The target was RNA polymerase subunit sigma-70: MGETDEDLWRDCITGNADAFGALFDRHADAVFRYCLSRCGSWHDAEELVSITFLEAWRQRDRLRPEKDTVLPWLLGVATNANRNRARGSRRHADFLARLPHSDPRHGQHEADHAEAVASRLDAERAVRELLDTTAGLNDGERDVVVLCLMNGIGQEEAAKTLGVRTGTVKSRLHRARAKLAAMNRDLVPIEQLDTTIVEARLP

The starting nanobody, numbered sequentially rather than by an antibody scheme, was: QLQLVESGGGLVQAGGSMRLSCAASRNIPSLNVGWHRQAPGKQRELVAKIEIGLTDYADSVKGRFTISRDNTKNTVYLQMNSLKVEDTAVYYCAAENFLLGVSYWGQGTQVTVSS

A model of the two together, with the target as the first chain:
Amino acid sequence: MGETDEDLWRDCITGNADAFGALFDRHADAVFRYCLSRCGSWHDAEELVSITFLEAWRQRDRLRPEKDTVLPWLLGVATNANRNRARGSRRHADFLARLPHSDPRHGQHEADHAEAVASRLDAERAVRELLDTTAGLNDGERDVVVLCLMNGIGQEEAAKTLGVRTGTVKSRLHRARAKLAAMNRDLVPIEQLDTTIVEARLP
Amino acid sequence: QLQLVESGGGLVQAGGSMRLSCAASRNIPSLNVGWHRQAPGKQRELVAKIEIGLTDYADSVKGRFTISRDNTKNTVYLQMNSLKVEDTAVYYCAAENFLLGVSYWGQGTQVTVSS
């Protein structure tokens, strides 16, 4: 049952909208999380997801996947789309609604009850506070923090997404962490000073 | 330094409900938070998490468990409904400062589900 991203993408290139709908269903949550991390607004993130997948469809014959996943490329499309958010978004909602297998939860990540509303507000607040914490970073540093630290994207994949070398990602992360530690004592655990720190991220 | 203290564990009958609390020593809205559990003789496993405000659950608990938090009380909750004997474990509250790549763990609270 597990079609790879490469298999699905090959079908997308031939115009198979069902395969693209499957890619959307597979990656929409990850793309949305990234978009929310960039925007700090649930509504803007929904719009950015729509733009991202529309542009991905338009450019489907320009990607040659080197790996089992297209996620880094989708995030690159999202990054570019975020820079151009001034355009109207209504056309993009129509595109997603026409996908044969598109998930009806377009822009939604929680149940449709009061609990889902509270989760949305919590997510917006969390992102806005994180973006405020990163205010002292330059754009390149913020980009790698959002990709690698907020969204768990590997350094090599982030390099591909941003169009830079992996070494650049590594150096930007190093400088970003140093700046964040210097600016905010609440982010510097005493355990880092003991040299026995467990650097495990929650899955 | 951030400290996490779990409470609310204990003995409960199968089919019952229980709510775990995790009090944090300081405000944690910018941290990823979650609950893990470790049954006797097994590896610690993720149960539920809030990652950048978005919730996710292990398949074994979906629809039965709900993670939430109250930022005004610096507290994370795990509401556990329809408990099964298989849910018996030590439950750990965890938080991650992903900007610095470090994790904070509570000491754990025992949950025992009897048939």
């Amino acid at each position: 049952m597990g079609e790879t991203d490469e298999d699905l993408w090959r079908d997308c290139i031939t115009g198979n909208a069902d395969a693209f709908g499957a890619l959307f269903d597979r990656h929409a949550d990850a793309v949305f999380r990234y978009c929310l991390s960039r925007c700090g607004s649930w509504h803007d993130a929904e719009e950015l997801v729509s733009i991202t997948f529309l542009e991905a469809w338009r450019q489907r014959d320009r990607l040659r996947p080197e790996k089992d996943t297209v996620l880094p490329w989708l995030l690159g499309v999202a990054t570019n789309a975020n820079r151009n958010r001034a355009r109207g978004s209504r056309r993009h909602a129509d595109f997603l609604a026409r996908l044969p297998h598109s998930d009806p939860r377009h822009g939604q990540h929680e149940a449709d009850h009061a609990e889902a509303v509270a989760s949305r507000l919590d997510a917006e607040r969390a992102v806005r506070e994180l973006l405020d914490t990163t205010a002292g970073l330059n754009d390149g540093e913020r980009d790698v923090v959002v990709l690698c630290l907020m969204n768990g994207i590997g350094q090599e994949e982030a390099a591909k997404t941003l169009g830079v070398r992996t070494g650049t990602v590594k150096s930007r992360l190093h400088r970003a962490r140093a700046k964040l530690a210097a600016m905010n004592r609440d982010l510097v655990p005493i355990e880092q000073l003991d040299t026995t720190i467990v650097e495990a991220r929650l899955p | 330094q951030l400290q996490l203290v779990e409470s609310g564990g204990g003995l409960v009958q199968a089919g019952g409900s229980m709510r775990l609390s995790c009090a944090a020593s300081r405000n944690i809205p910018s941290l990823n938070v979650g609950w893990h559990r470790q049954a006797p003789g097994k590896q610690r496993e993720l149960v539920a998490k809030i990652e950048i405000g978005l919730t996710d659950y292990a398949d074994s608990v979906k629809g039965r468990f709900t993670i939430s938090r109250d930022n005004t009380k610096n507290t994370v909750y795990l509401q556990m409904n329809s408990l099964k004997v298989e849910d018996t474990a030590v439950y750990y509250c965890a938080a991650e400062n992903f900007l610095l790549g470090v994790s904070y763990w509570g000491q754990g609270t025992q949950v025992t589900v009897s048939s």

All structures and outcomes here are computed predictions, plausible but never checked by experiment.

The first design combined L54K in the binder's CDR2 with L99W in CDR3. L54 had rested against target R33 and W42, and L99 against target L149 and L180. With both substitutions in the binder, predicted affinity fell, and the starting sequence remained the parent. No reliable pose emerged. Tryptophan may have been too bulky, or lysine unwelcome beside R33.

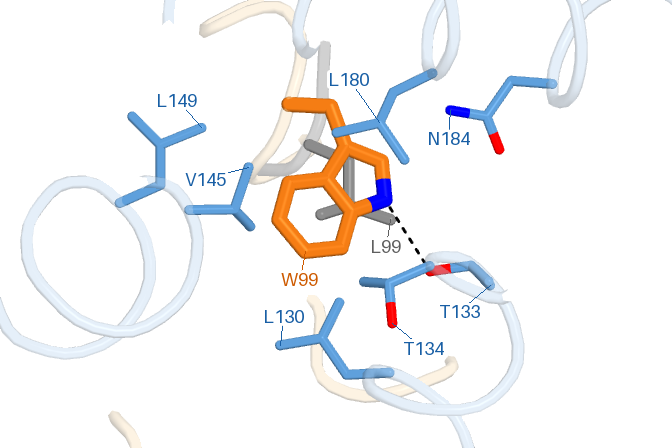
L99W near target L130, L149 and L180, with the old side chain gray, the new one orange and target residues blue. Only one of the repeated predictions is pictured each time, with dashes for its possible hydrogen bonds; a bond that most other predictions lack is treated as absent in the text.

Next came A94Y and L100E in CDR3, where A94 had grazed target L202 and L100 had leaned on target L187 and V188. Modelled binding was on par with that of the parent, which was kept. The binder shifted, and neither new side chain held a lasting contact. The contacts did not explain why losing the leucine's packing cost so little.

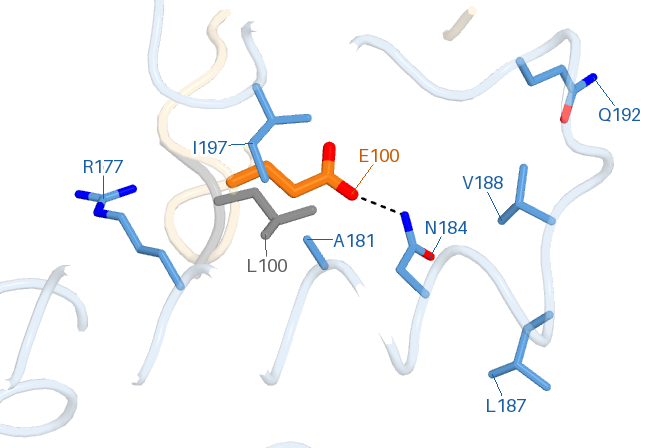
L100E beside target N184, L187 and V188.

S30L replaced a CDR1 serine lying against target L130. With it applied, the predicted hold on the target persisted about unchanged, and it was not retained. Leucine reached target T133 and L187 as well as L130, but binder E51 lost its salt bridge to target R33, so the effects may have cancelled.

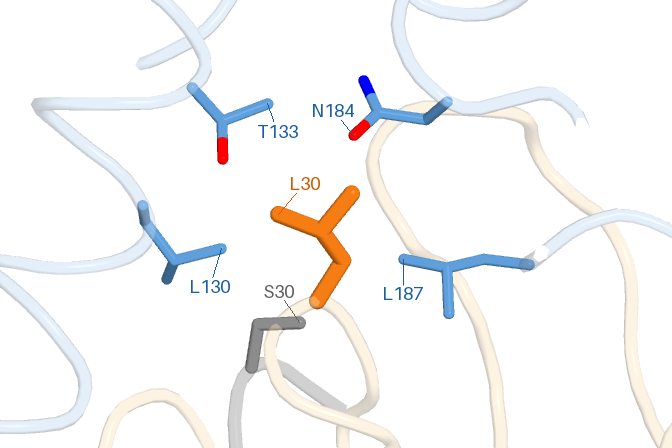
S30L with target L130, T133 and L187.

N97V changed a CDR3 residue that only brushed target L187. It was computed to be binding-neutral and was left behind. Although the pose moved, valine made the same glancing contact, suggesting that a greasier side chain had little to bury there.

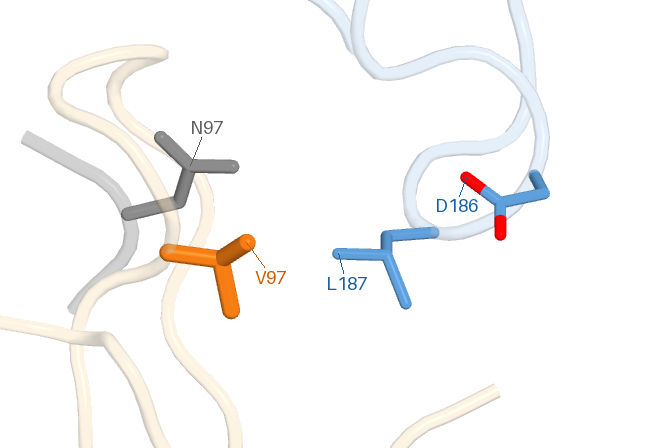
N97V beside target D186 and L187.

L99D and G101D put two carboxylates into CDR3. L99 had nestled against target L149 and L180, while G101 had skimmed target R177 and V198 to A200. I'd call the pair a loser for predicted binding, and the parent stood. The complex could not be placed with confidence. Burying a charge among leucines is costly, though losing the glycine could also have mattered.

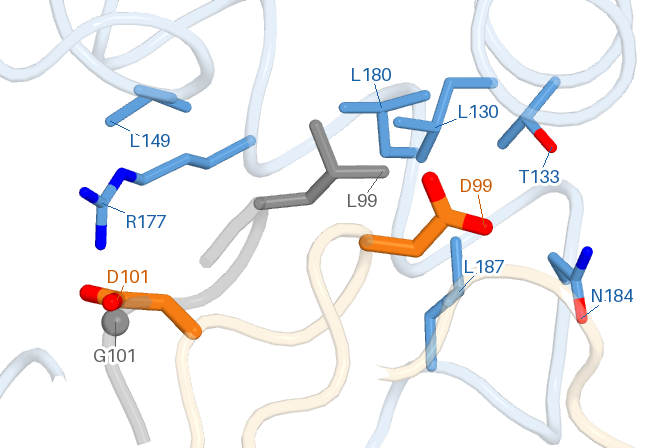
L99D and G101D laid onto the parent's pose, near target L149, R177 and L180.

The F98E and L99Y variant was built from the same parent, in which F98 lay on target L130, L149 and M150, and L99 on L149 and L180. It was predicted to be the weaker binder and was dropped. Its pose was uncertain, but this hydrophobic patch plausibly disfavored a charge at 98, a large ring at 99, or both.

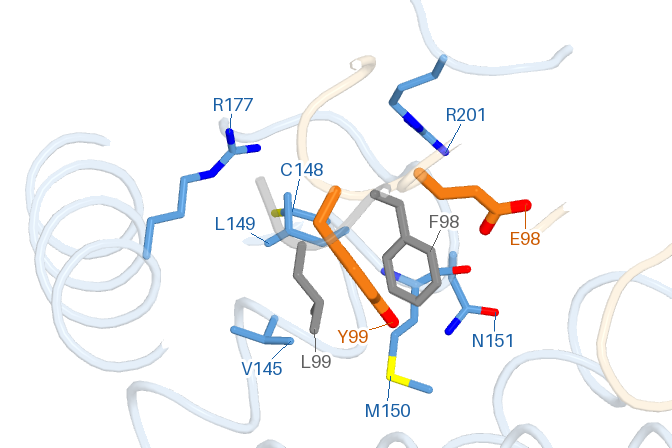
F98E and L99Y laid onto the parent's pose, near target L149, M150 and R177.

Another CDR3 design paired L100F with Y104P. L100 had contacted target L187 and V188, and Y104 had covered target P189. When these went into the binder, computed affinity fell, so neither was kept. There was no trustworthy pose to inspect. Proline removed an aromatic contact and may have distorted the base of the loop, but its effect could not be separated from the phenylalanine's.

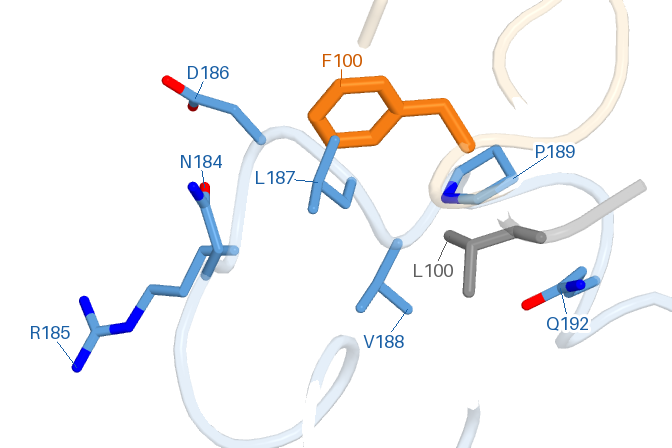
L100F laid onto the parent's pose, beside target L187, V188 and P189.

A95K and L100I altered a CDR3 alanine at the edge of target L202 and that same leucine on L187 and V188. Predicted binding was worse than that of the parent, which stayed. With no dependable pose, I could only suspect that the long, charged lysine or the beta-branched isoleucine upset the loop's shape.

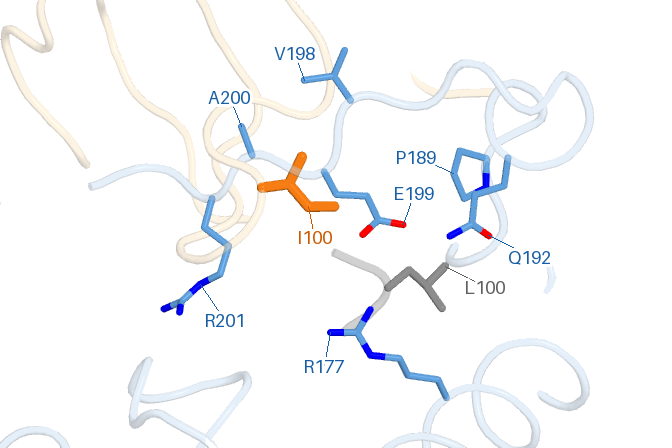
L100I laid onto the parent's pose, near target R177, P189 and Q192.

E96D shortened a CDR3 glutamate that lay along target R201 and L202, forming a salt bridge with the first and a hydrogen bond to the backbone of the second. Once it was applied, modelled binding held roughly steady, and the parent was retained. Aspartate touched target A200 and L202 without either polar interaction, and binder L100 came off target L187. Those interactions were apparently dispensable in this setting.

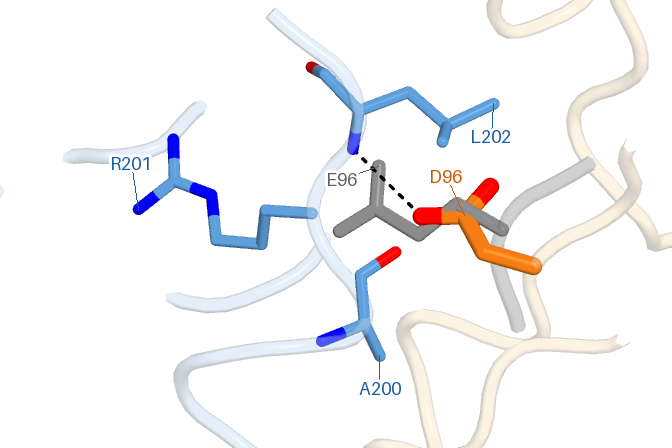
E96D with target A200, R201 and L202.

N32Y in CDR1 came with G53M in CDR2. N32 had scarcely reached target L202, and G53 had only fleeting contact with target S119, A123 and A126. The pair was a gain for predicted binding and became the parent. Y32 hydrogen-bonded to the backbone of target L149 and M150, while M53 settled against target L36 and A123. Binder F98 added a backbone hydrogen bond to target R177, and binder L99 reached L130, although binder S30, I52 and L54 let go of L130, M150 and W42, respectively. The larger side chains probably filled underused space, but neither could be credited alone.

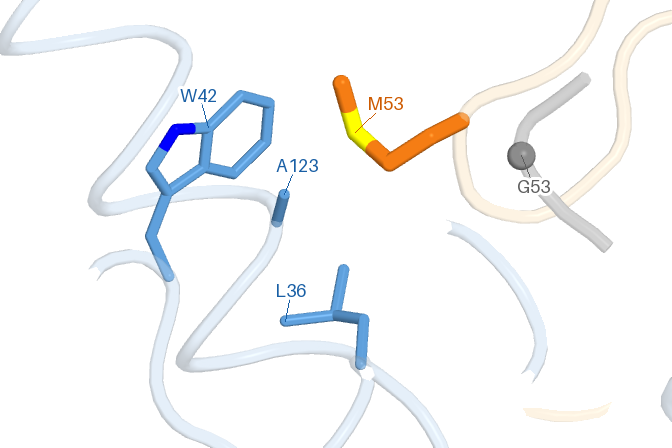
G53M near target L36, W42 and A123, with the old binder laid onto the new pose.

N27L and F98Y followed. In CDR1, N27 had hydrogen-bonded to target E129; F98 had covered target L130, L149 and M150, with its backbone bonded to R177. I'd call this pair a winner for modelled binding, and both were carried forward. L27 made no stable contact. Y98 gave up L130, kept the rest and hydrogen-bonded to target R33. Binder P29 and I52 gained packing on target A126, I52 also reached A123, and binder L100 left A181. The new hydroxyl or the closer fit against that helix could have been responsible.

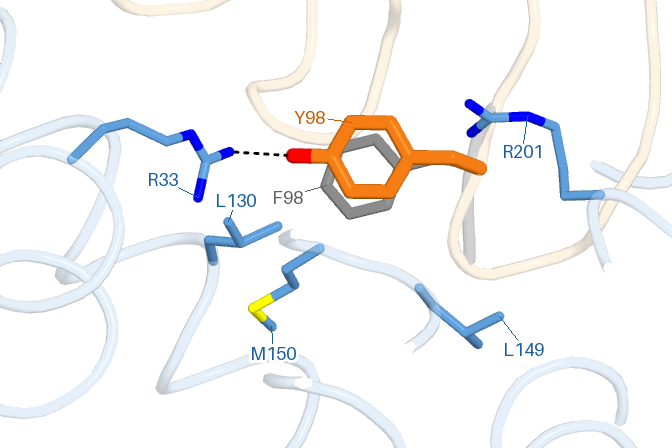
F98Y among target R33, L130, L149 and M150.

The G101Y variant was built from this new parent, whose CDR3 glycine lightly touched target R177, Q192, A200 and R201. It was by far the weaker binder in the prediction and was discarded. No convincing pose was found. Most likely the ring had no room, or the loop needed a backbone conformation that glycine adopts most easily.

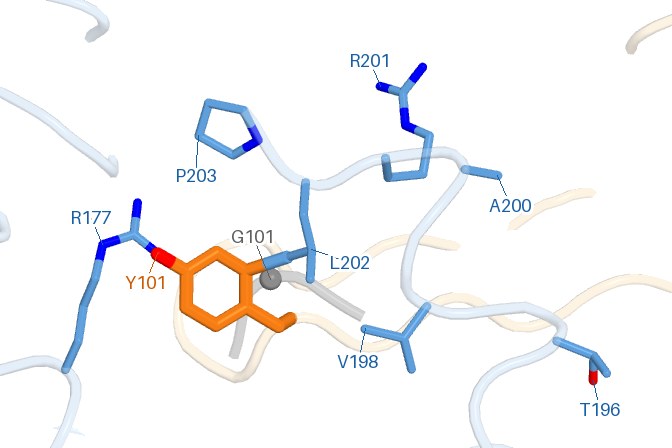
G101Y near target R177, A200 and R201.

Y98P removed the CDR3 tyrosine that lay on target L149 and M150 and hydrogen-bonded to R33 and, through its backbone, R177. With proline in the binder, predicted affinity rose sharply, making this the parent. P98 packed only against target L130, and the binder repositioned. In CDR1, P29 traded target E129 for R125, while S30 gained packing on A126 and a backbone hydrogen bond to E129. Binder R26 lost its salt bridge to target D186, and binder M53 its contact with R33. Proline's own contacts hardly explained the gain; it may have stiffened CDR3 in a shape that seated CDR1 better.

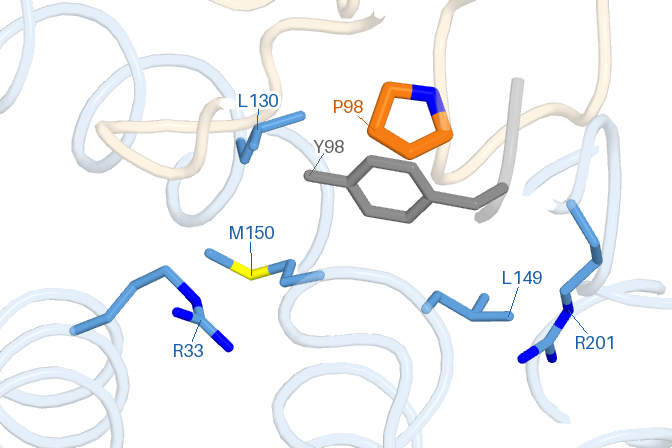
Y98P with target R33, L130, L149 and M150.

L54P and A58G both fell in CDR2, where L54 rested on target R33 and A58 had no consistent partner. Computed binding was worse than that of the parent, so both were set aside. The pose shifted, and neither new residue engaged the target steadily. Lost packing on R33 may have contributed, as may the altered backbone flexibility that proline and glycine bring.

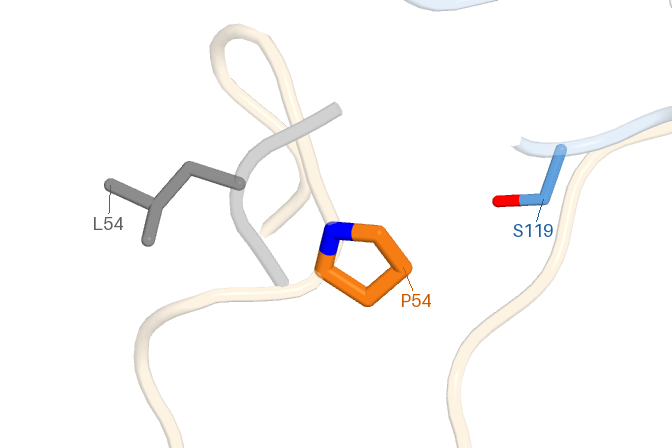
L54P near target S119, with the old binder laid onto the new pose.

Y32I replaced the CDR1 tyrosine that sat against target L130 and M150 and hydrogen-bonded to the M150 backbone. When it was applied, the predicted grip on the target weakened, and tyrosine stayed. Isoleucine found no lasting contact, although binder I52 gained a backbone hydrogen bond to target R33. The shorter side chain presumably lacked the reach and the hydroxyl that this site rewarded.

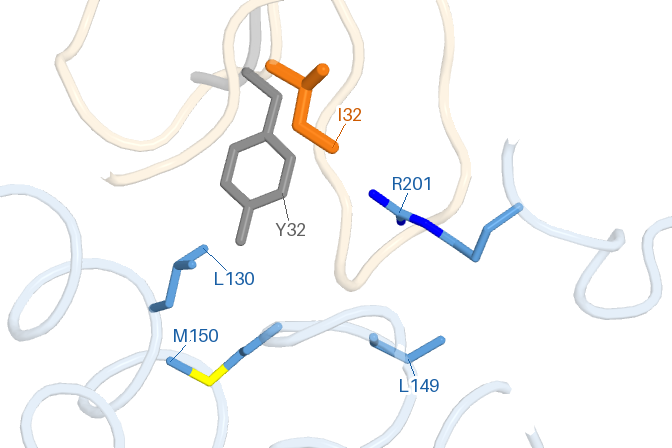
Y32I beside target L130, L149 and M150.

The best design overall carried N27L, N32Y, G53M and F98P, and was predicted to bind far better than the start: QLQLVESGGGLVQAGGSMRLSCAASRLIPSLYVGWHRQAPGKQRELVAKIEIMLTDYADSVKGRFTISRDNTKNTVYLQMNSLKVEDTAVYYCAAENPLLGVSYWGQGTQVTVSS

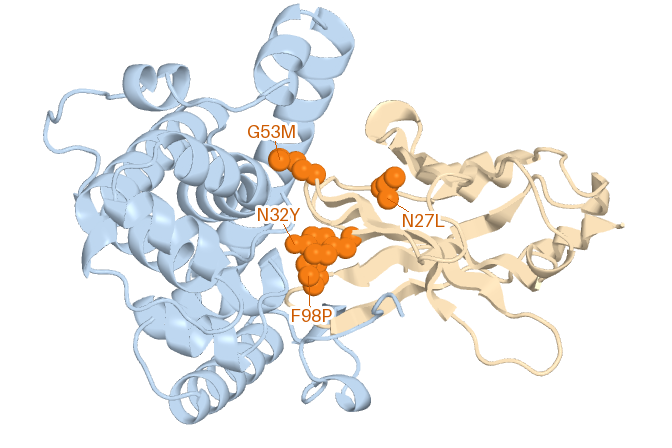
The whole final complex, with the target pale blue, the binder pale orange and side chains that differ from the start as orange spheres.

Against this target, the predictions favored hydrophobic packing from all three binder loops, secured by a few hydrogen bonds. In CDR1 they preferred tyrosine at 32, reaching target L130 and M150, with P29 and S30 fitted along the helix from target R125 to L130. In CDR2 they favored nonpolar side chains: I52 on target V127, M53 on F32, W42 and A123, and L54 on R33, although the methionine was never tested alone. In CDR3 they preferred proline to an aromatic at 98, followed by L99 on target L130, T133 and L149, L100 on target L180, N184 and L187, and glycine at 101. At the margins, binder L46 and D56 met target L202, and binder N71 hydrogen-bonded to target D122.

The predictions argued most clearly against a bulky residue at binder position 101 and against trading Y32 for a shorter aliphatic side chain. Every design that replaced L54 or L99 also fared worse, though always alongside a second substitution, so keeping those leucines was the safer reading. The binder's salt bridges seemed to matter less than loop shape and close packing.